Client: My target is a BrnT family toxin from Actinomycetes. Where does the 67-residue minibinder sit on it?

Target sequence: MGFEWPDWAIAHLVGVEPSEVRQVLAASRRWPRPAFDGQVAVLTVWGRTTAGRPLIVVTRQRDDWTWVIIGARALRAEELAQFEEWESGNTA

Starting binder: MSLDDIQRWVEENFPDDADDFREFRRDAERLGGDAREFIRYFLTLIIGNSGDPEARRIVERMLRRLR

Predicted starting complex, target first:
Amino acid sequence: MGFEWPDWAIAHLVGVEPSEVRQVLAASRRWPRPAFDGQVAVLTVWGRTTAGRPLIVVTRQRDDWTWVIIGARALRAEELAQFEEWESGNTA
Amino acid sequence: MSLDDIQRWVEENFPDDADDFREFRRDAERLGGDAREFIRYFLTLIIGNSGDPEARRIVERMLRRLR
Repeated sequence: MGFEWPDWAIAHLVGVEPSEVRQVLAASRRWPRPAFDGQVAVLTVWGRTTAGRPLIVVTRQRDDWTWVIIGARALRAEELAQFEEWESGNTA
Repeated sequence: MSLDDIQRWVEENFPDDADDFREFRRDAERLGGDAREFIRYFLTLIIGNSGDPEARRIVERMLRRLR
């Protein structure tokens, strides 16, 4: 059970520390968004580190309780605006 | 179980996640492919991996019914 970090996945962290990825994945407020990476179904998780840094983390599911980290980066400006709208729209 | 049945189950058992589930389901259906795969993703990573062991047990019970 848990998150797997293949050797190559650390290289796919763009300006992001592994501890920051763990913080986002453990956060109480997370915005899950489904996506395809090519033909592969992935789950993206948008969230903030404990320092408040907004990230997108991309996972692929290996089995029911195991997810592979395949990448992470800070949100771009347009993405951050969408994320902040979602955060403020908890009522909707 | 249909996707509607799964959605009702989420609304009854995890009301705090219901709005997020409905949004996620809508997005998954728009992407095409097998929405059930994305739904299992939400049930496990988001609901079942919340840090509450009771949530995980409840999700595990549902996953067995989906097999």

Consultant: Binder helices 2 and 3 cover the target's strands around P32, P34 and L43, while helix 4 meets the target loop carrying D64 and W65. All structures and outcomes here come from computation, with nothing measured in an experiment.

Client: Round one is A28Y, L31V, E37I and L63N. Binder A28 touches target P34, L31 covers target P34, A35 and F36, E37 grazes target A41, and L63 meets target D64 and W65. Are these swaps likely to hurt?

Consultant: Yes, predicted binding falls sharply, so the starting design remains the current lead. No reliable bound arrangement emerges. Tyrosine may crowd target P34 while valine covers less of it, but the swaps cannot be judged separately.

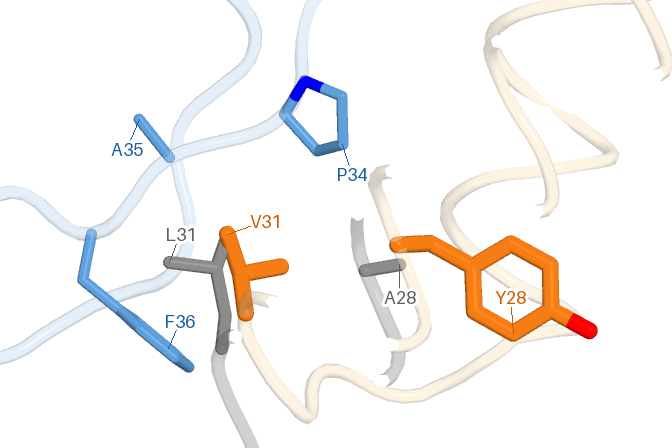
Binder L31V and A28Y beside target P34, A35 and F36, with old side chains gray, new ones orange and target residues blue. Throughout, dashed lines are the polar contacts of just the one model drawn; the text goes by what most predictions agree on, which may be fewer bonds.

Client: Binder V10 has no steady contact, F38 rests on target P34 to F36 and A41, Y41 hydrogen-bonds to target L43, T59, R60 and Q61, and binder T44 bonds to target Q61 and D64. Would a variant with V10F, F38W, Y41L and T44F be predicted to bind better or worse?

Consultant: Neither; the prediction is about the same, so the lead stays. Binder W38 adds target V42, L41 lies against target A41 to L43 and Q61, and F44 meets target W65 and W67. Nonpolar packing may offset the lost hydrogen bonds and binder R40's lost salt bridge.

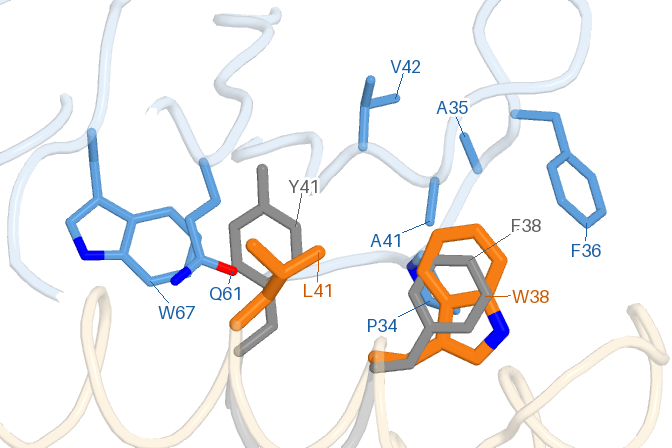
Binder Y41L and F38W with target P34, F36, V42 and Q61.

Client: Binder L31 covers target P34 to F36, E37 skims target A41, G48 skims target W65, and V59 rests against that tryptophan. Is a variant with L31E, E37R, G48S and V59D worse?

Consultant: Yes, far worse in the prediction, with no dependable placement. Two nonpolar contacts become carboxylates, which are probably costly to bury.

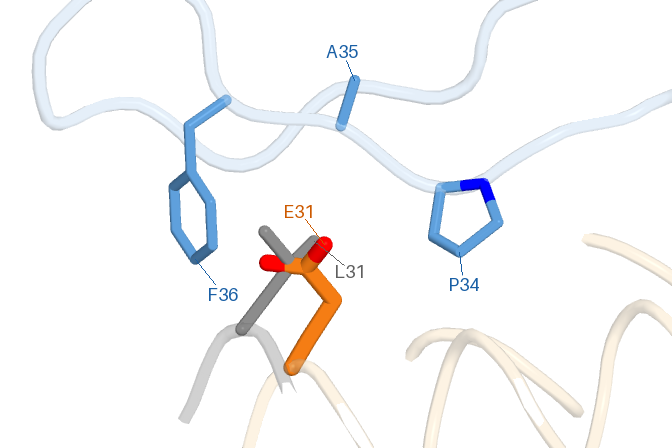
Binder L31E with target P34, A35 and F36.

Client: Binder D20 grazes target R30 and W86, F38 sits on the target's P34 patch, G48 grazes target W65, and R56 touches target M1 and W65. Hypothetically, would D20H, F38Y, G48K and R56I make predicted binding worse or better?

Consultant: Much worse, as modelled. The complex is too uncertain to show why, though the added hydroxyl or the long lysine might lack room.

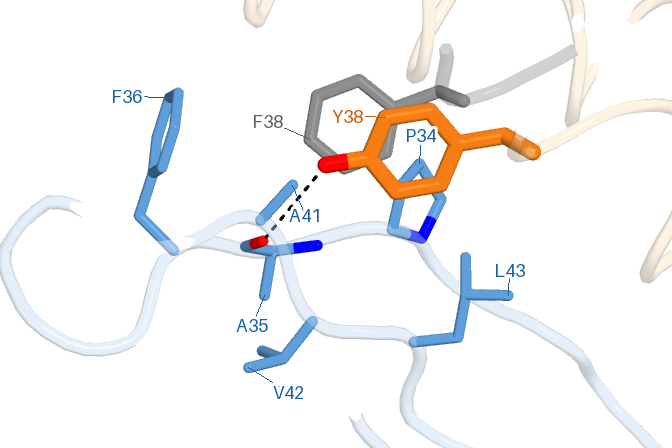
Binder F38Y with target P34 to F36 and A41 to L43.

Client: What happens with F24V, L31G, E37K and R67E? Binder F24 covers target P32 to P34 and L43, L31 covers target P34 to F36, E37 brushes target A41, and R67 pairs with target D64.

Consultant: Predicted binding gets far weaker, and the binder finds no convincing position. Shrinking binder F24 and L31 together plausibly strips away much of helix 2's nonpolar contact.

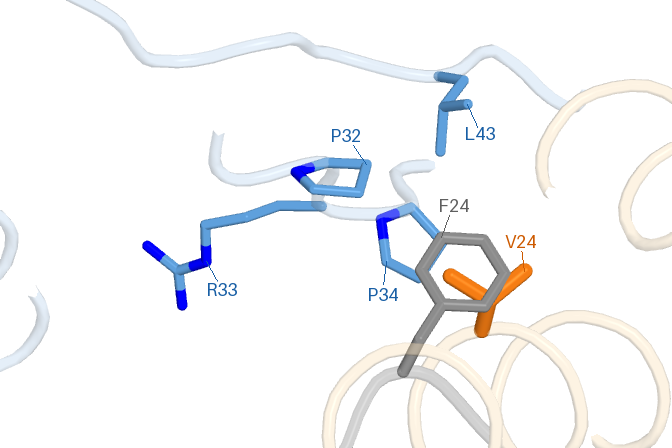
Binder F24V with target P32, R33, P34 and L43.

Client: Are F24L, D27V, Y41Q and I46Y likely to hurt? Binder F24 and D27 share target P34, Y41 bonds to the target's strands, and I46 touches target P32 and makes a backbone bond to target R30.

Consultant: No, binding is expected to stay similar, and the lead is unchanged. Binder L24 keeps only the two target prolines, V27 keeps target P34, and Q41 bonds to the backbone of target A41 and L43. Binder Y46 spreads over target R30 to P32, L43 and V45 and bonds to the backbone of target W31 and T44, perhaps compensating for the smaller side chains.

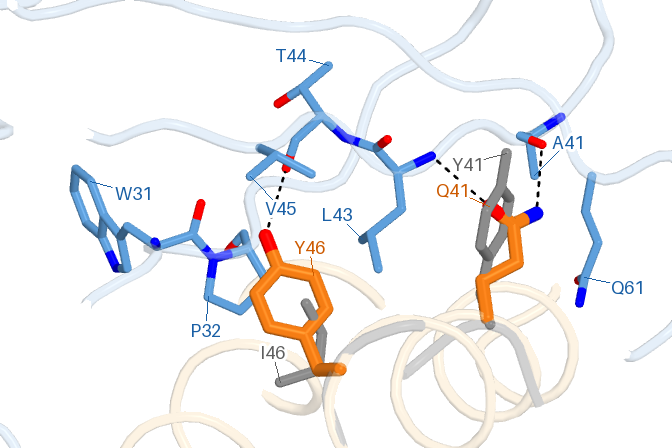
Binder Y41Q and I46Y with target W31, P32, A41, L43 and T44.

Client: Would a variant with F24Y, E37D, R56K and V59L be expected to bind better or worse? Binder F24 covers the target prolines, E37 brushes target A41, R56 reaches target M1 and W65, and V59 also meets target W65.

Consultant: Worse than the lead, by prediction. Binder Y24 keeps the same partners, but D37 has none, K56 loses target M1, L59 only grazes target W65, and L63 slips off it. Looser packing on that tryptophan, or a buried hydroxyl at binder position 24, may be responsible.

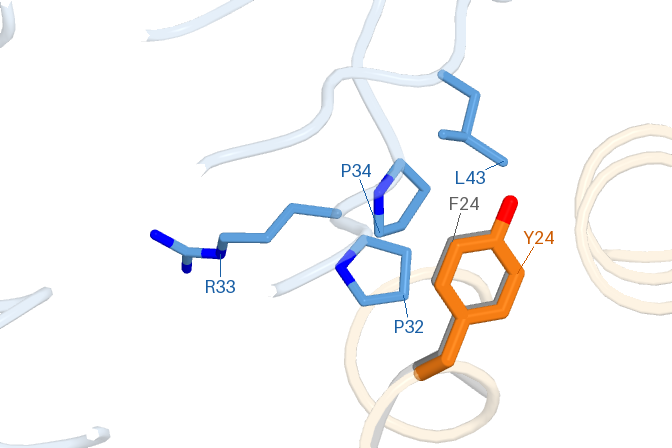
Binder F24Y with target P32, R33, P34 and L43.

Client: Binder D20 skims target R30 and W86, N49 touches target W67, R56 meets target M1 and W65, and V59 shares the latter. Is the variant with D20I, N49M, R56F and V59I worse?

Consultant: No, they are predicted to be comparable, so the lead stays. Binder I20 reaches target P32 and W86, M49 spans target W65 and W67, and F56 and I59 rest on target W65. Lost packing on target M1 and D64 may cancel the gains.

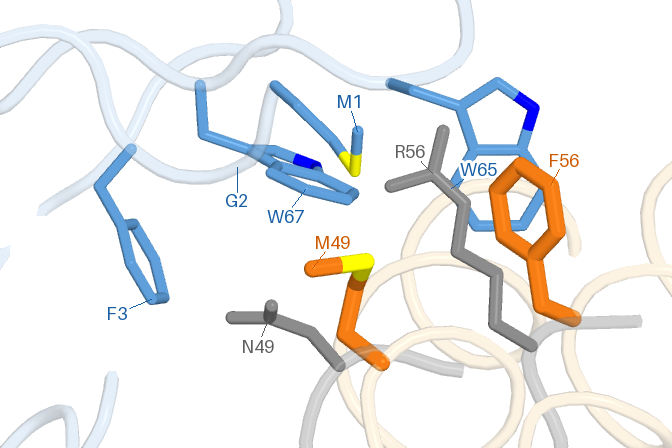
Binder N49M and R56F with target M1, W65 and W67.

Client: Suppose the round is D20K, L31A, T44R and R56V. Binder D20 grazes target R30 and W86, L31 covers target P34 to F36, T44 bonds to target Q61 and D64, and R56 touches target M1 and W65. Worse or better?

Consultant: Far worse, as computed, with no trustworthy complex. Alanine probably cannot cover what leucine does, and arginine may be too long for threonine's place.

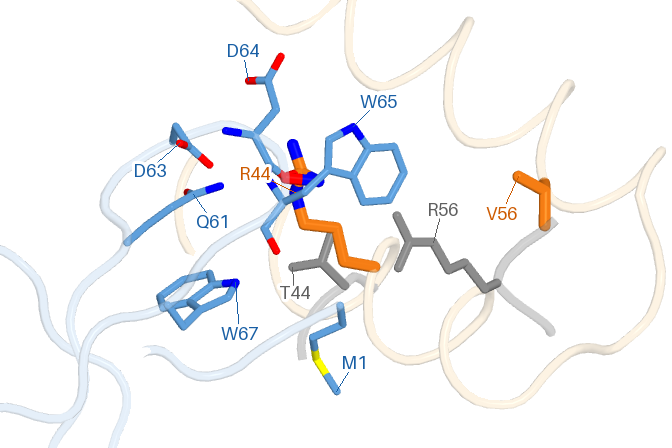
Binder T44R and R56V with target M1, Q61, D64 and W65.

Client: What happens with E23L, F24E, Y41V and E60W? Binder E23 bonds to target W31, F24 covers the target prolines, Y41 spans target V42, L43, Q61 and W67, and E60 touches target W65.

Consultant: Expected binding weakens greatly, and the binder's position becomes uncertain. Glutamate puts a charge against a largely nonpolar patch, and valine may be too short to fill tyrosine's space.

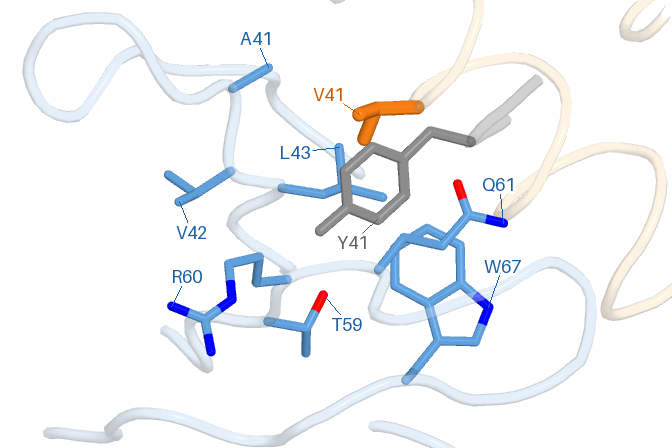
Binder Y41V with target V42, L43, T59, Q61 and W67.

Client: Are E23A, F38W, I47R and R56V likely to hurt? Binder E23 bonds to target W31, F38 lies on target P34 to F36 and A41, I47 has no steady partner, and R56 meets target M1 and W65.

Consultant: Yes, the predicted loss is large. Binder R47 reaches target W65, but A23 and V56 make no lasting contact, W38 loses target A35, and binder T44 loses its bond to target Q61. F38W also appears in round two's tie, so the accompanying swaps probably matter.

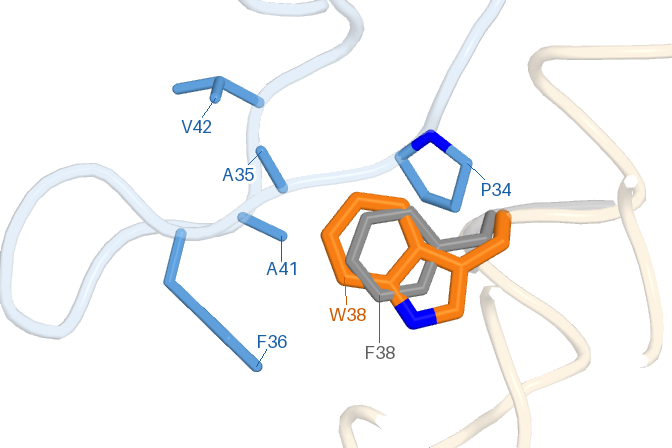
Binder F38W with target P34, A35, F36 and A41.

Client: Would a variant with D19R, D20L, F38H and Y41M be predicted to bind better or worse? Binder D19 has no steady partner, D20 grazes target R30 and W86, F38 covers the target's P34 patch, and Y41 both packs against and bonds to the target's strands.

Consultant: Far better in the prediction, so all four carry forward in the current lead. Binder R19 bonds to the backbone of target G89, L20 meets target P32, and E23 gains a bond to target W86. Binder H38 keeps a ring on the patch while bonding to the backbone of target A35 and V42, and M41 lies along target A41 to L43, Q61 and W67. Histidine may satisfy backbone groups that phenylalanine cannot, with flexible methionine fitting alongside, but no swap earns the credit alone.

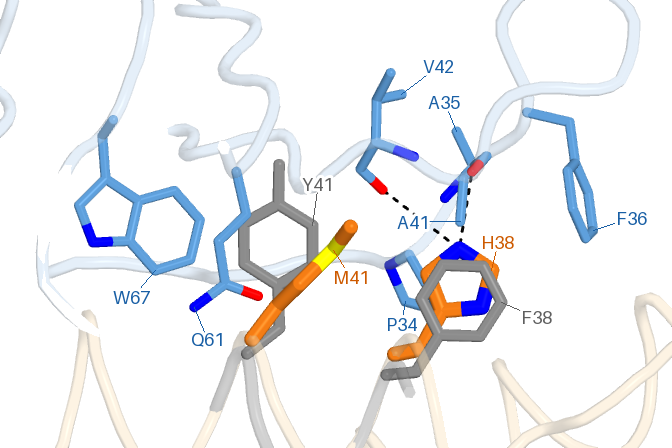
Binder Y41M and F38H with target A35, A41, V42, Q61 and W67.

Client: In this lead, binder L20 touches target P32, L45 sits against target F3, L43 and W67, N49 meets target M1, and E60 meets target W65. Is a variant with L20Y, L45D, N49I and E60F worse?

Consultant: Yes, much worse, as modelled. Binder Y20 shifts to target W86 and I49 to target W67, while F60 keeps target W65. Binder D45 bonds to target W67 but loses target F3. Burying that charge probably costs more than a hydrogen bond repays.

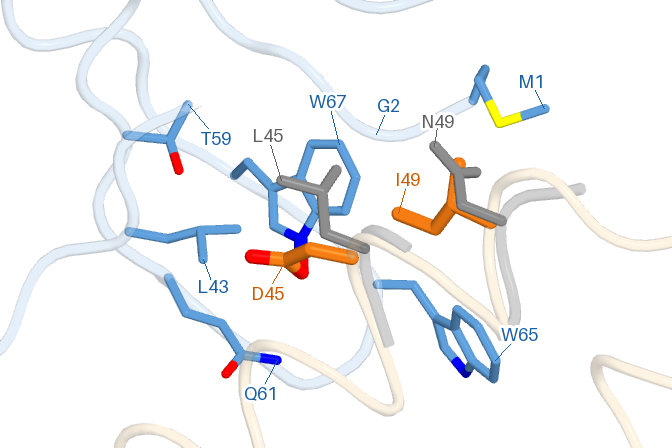
Binder L45D and N49I with target M1, L43 and W67.

Client: Binder E23 bonds to target W31 and W86, G32 skims target F36, H38 bonds to target A35 and V42, and R56 touches target W65. Would E23F, G32L, H38M and R56M make things worse or better?

Consultant: Worse, by prediction. Binder L32 gains packing on target F36 and A41, M38 touches target P34, A41 and V42, and M56 adds target M1, while F23 loses contact. The hydrogen bonds lost at binder positions 23 and 38 may outweigh the extra packing.

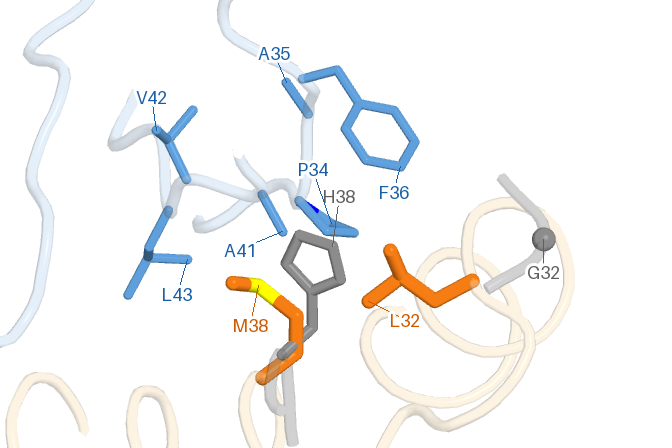
Binder H38M and G32L with target A35, F36, A41 and V42.

Client: What happens with E23I, F24D, H38R and T44Y? Binder E23 and H38 make those same bonds, F24 covers the target prolines, and T44 bonds to target Q61 beside target D64 and W65.

Consultant: Computed binding drops steeply, leaving no credible arrangement to inspect. A carboxylate at binder position 24 again looks unsuitable, and arginine and tyrosine may crowd their sites.

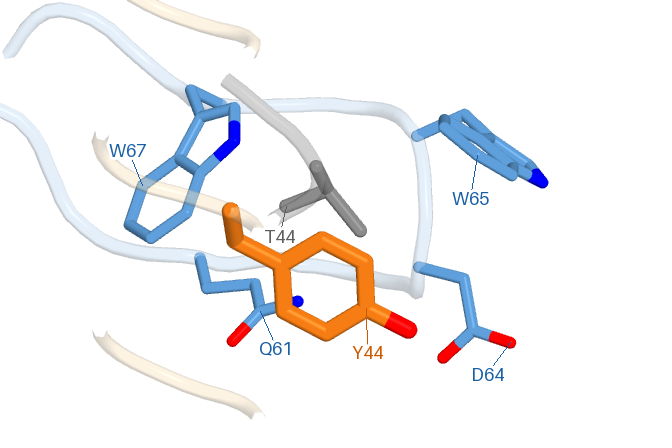
Binder T44Y with target Q61, D64, W65 and W67.

Client: Are D27E, E37R, I58L and R67Q likely to hurt? Binder D27 touches target P34, E37 touches target A41, I58 has no steady partner, and R67 forms a salt bridge with target D64.

Consultant: No, they are predicted to help, and all four are kept. Binder E27 retains target P34 and gains a salt bridge with target R33, R37 stays on target A41, and L58 and Q67 make no steady contact. Glutamate's extra reach may explain the gain, though it is not tested alone.

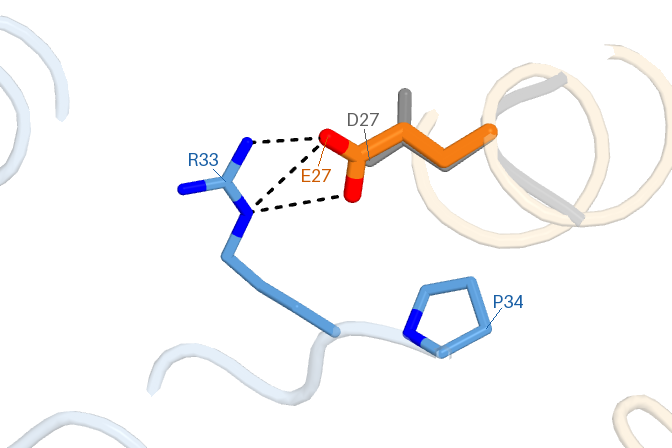
Binder D27E with target R33 and P34.

Client: Which design is best overall?

Consultant: This latest one, predicted to bind far better than the start, with a confidently modelled interface. It carries D19R, D20L, D27E, E37R, F38H, Y41M, I58L and R67Q.

Final binder: MSLDDIQRWVEENFPDDARLFREFRREAERLGGDARRHIRMFLTLIIGNSGDPEARRLVERMLRRLQ

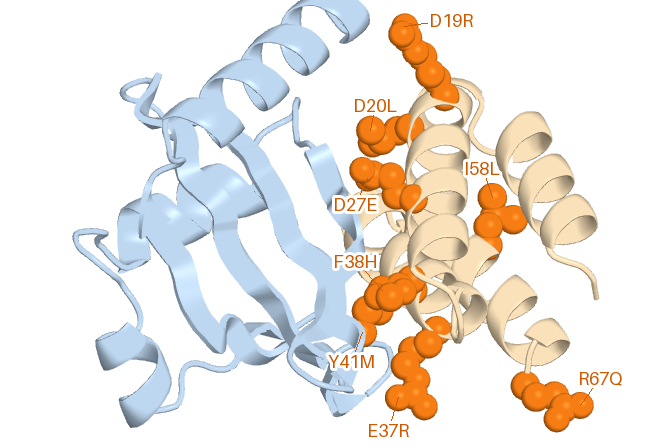
The final complex, with the target pale blue, the binder pale orange and side chains that differ from the start as orange spheres.

Client: What does this target want from a binder?

Consultant: The predictions favor nonpolar cover over its strands: binder L20, F24, A28, L31, F42 and I46 around target P32 and P34, and binder M41 and L45 around target L43. Binder position 41 need not be aromatic, since leucine and glutamine also appear in ties. Helix 4 stays close to target W65 through binder R56, V59 and E60.

They also favor well-placed polar groups: binder H38 against the backbone of target A35 and V42, E23 toward target W86, E27 toward target R33, T44 at target Q61, and R40 at target D64.

Because the swaps come in groups, the warnings are inferences. The predictions disfavor designs that shrink or charge binder L31, put acids at binder positions 24, 45 or 59, or trade E23 and H38 for side chains that lose their hydrogen bonds.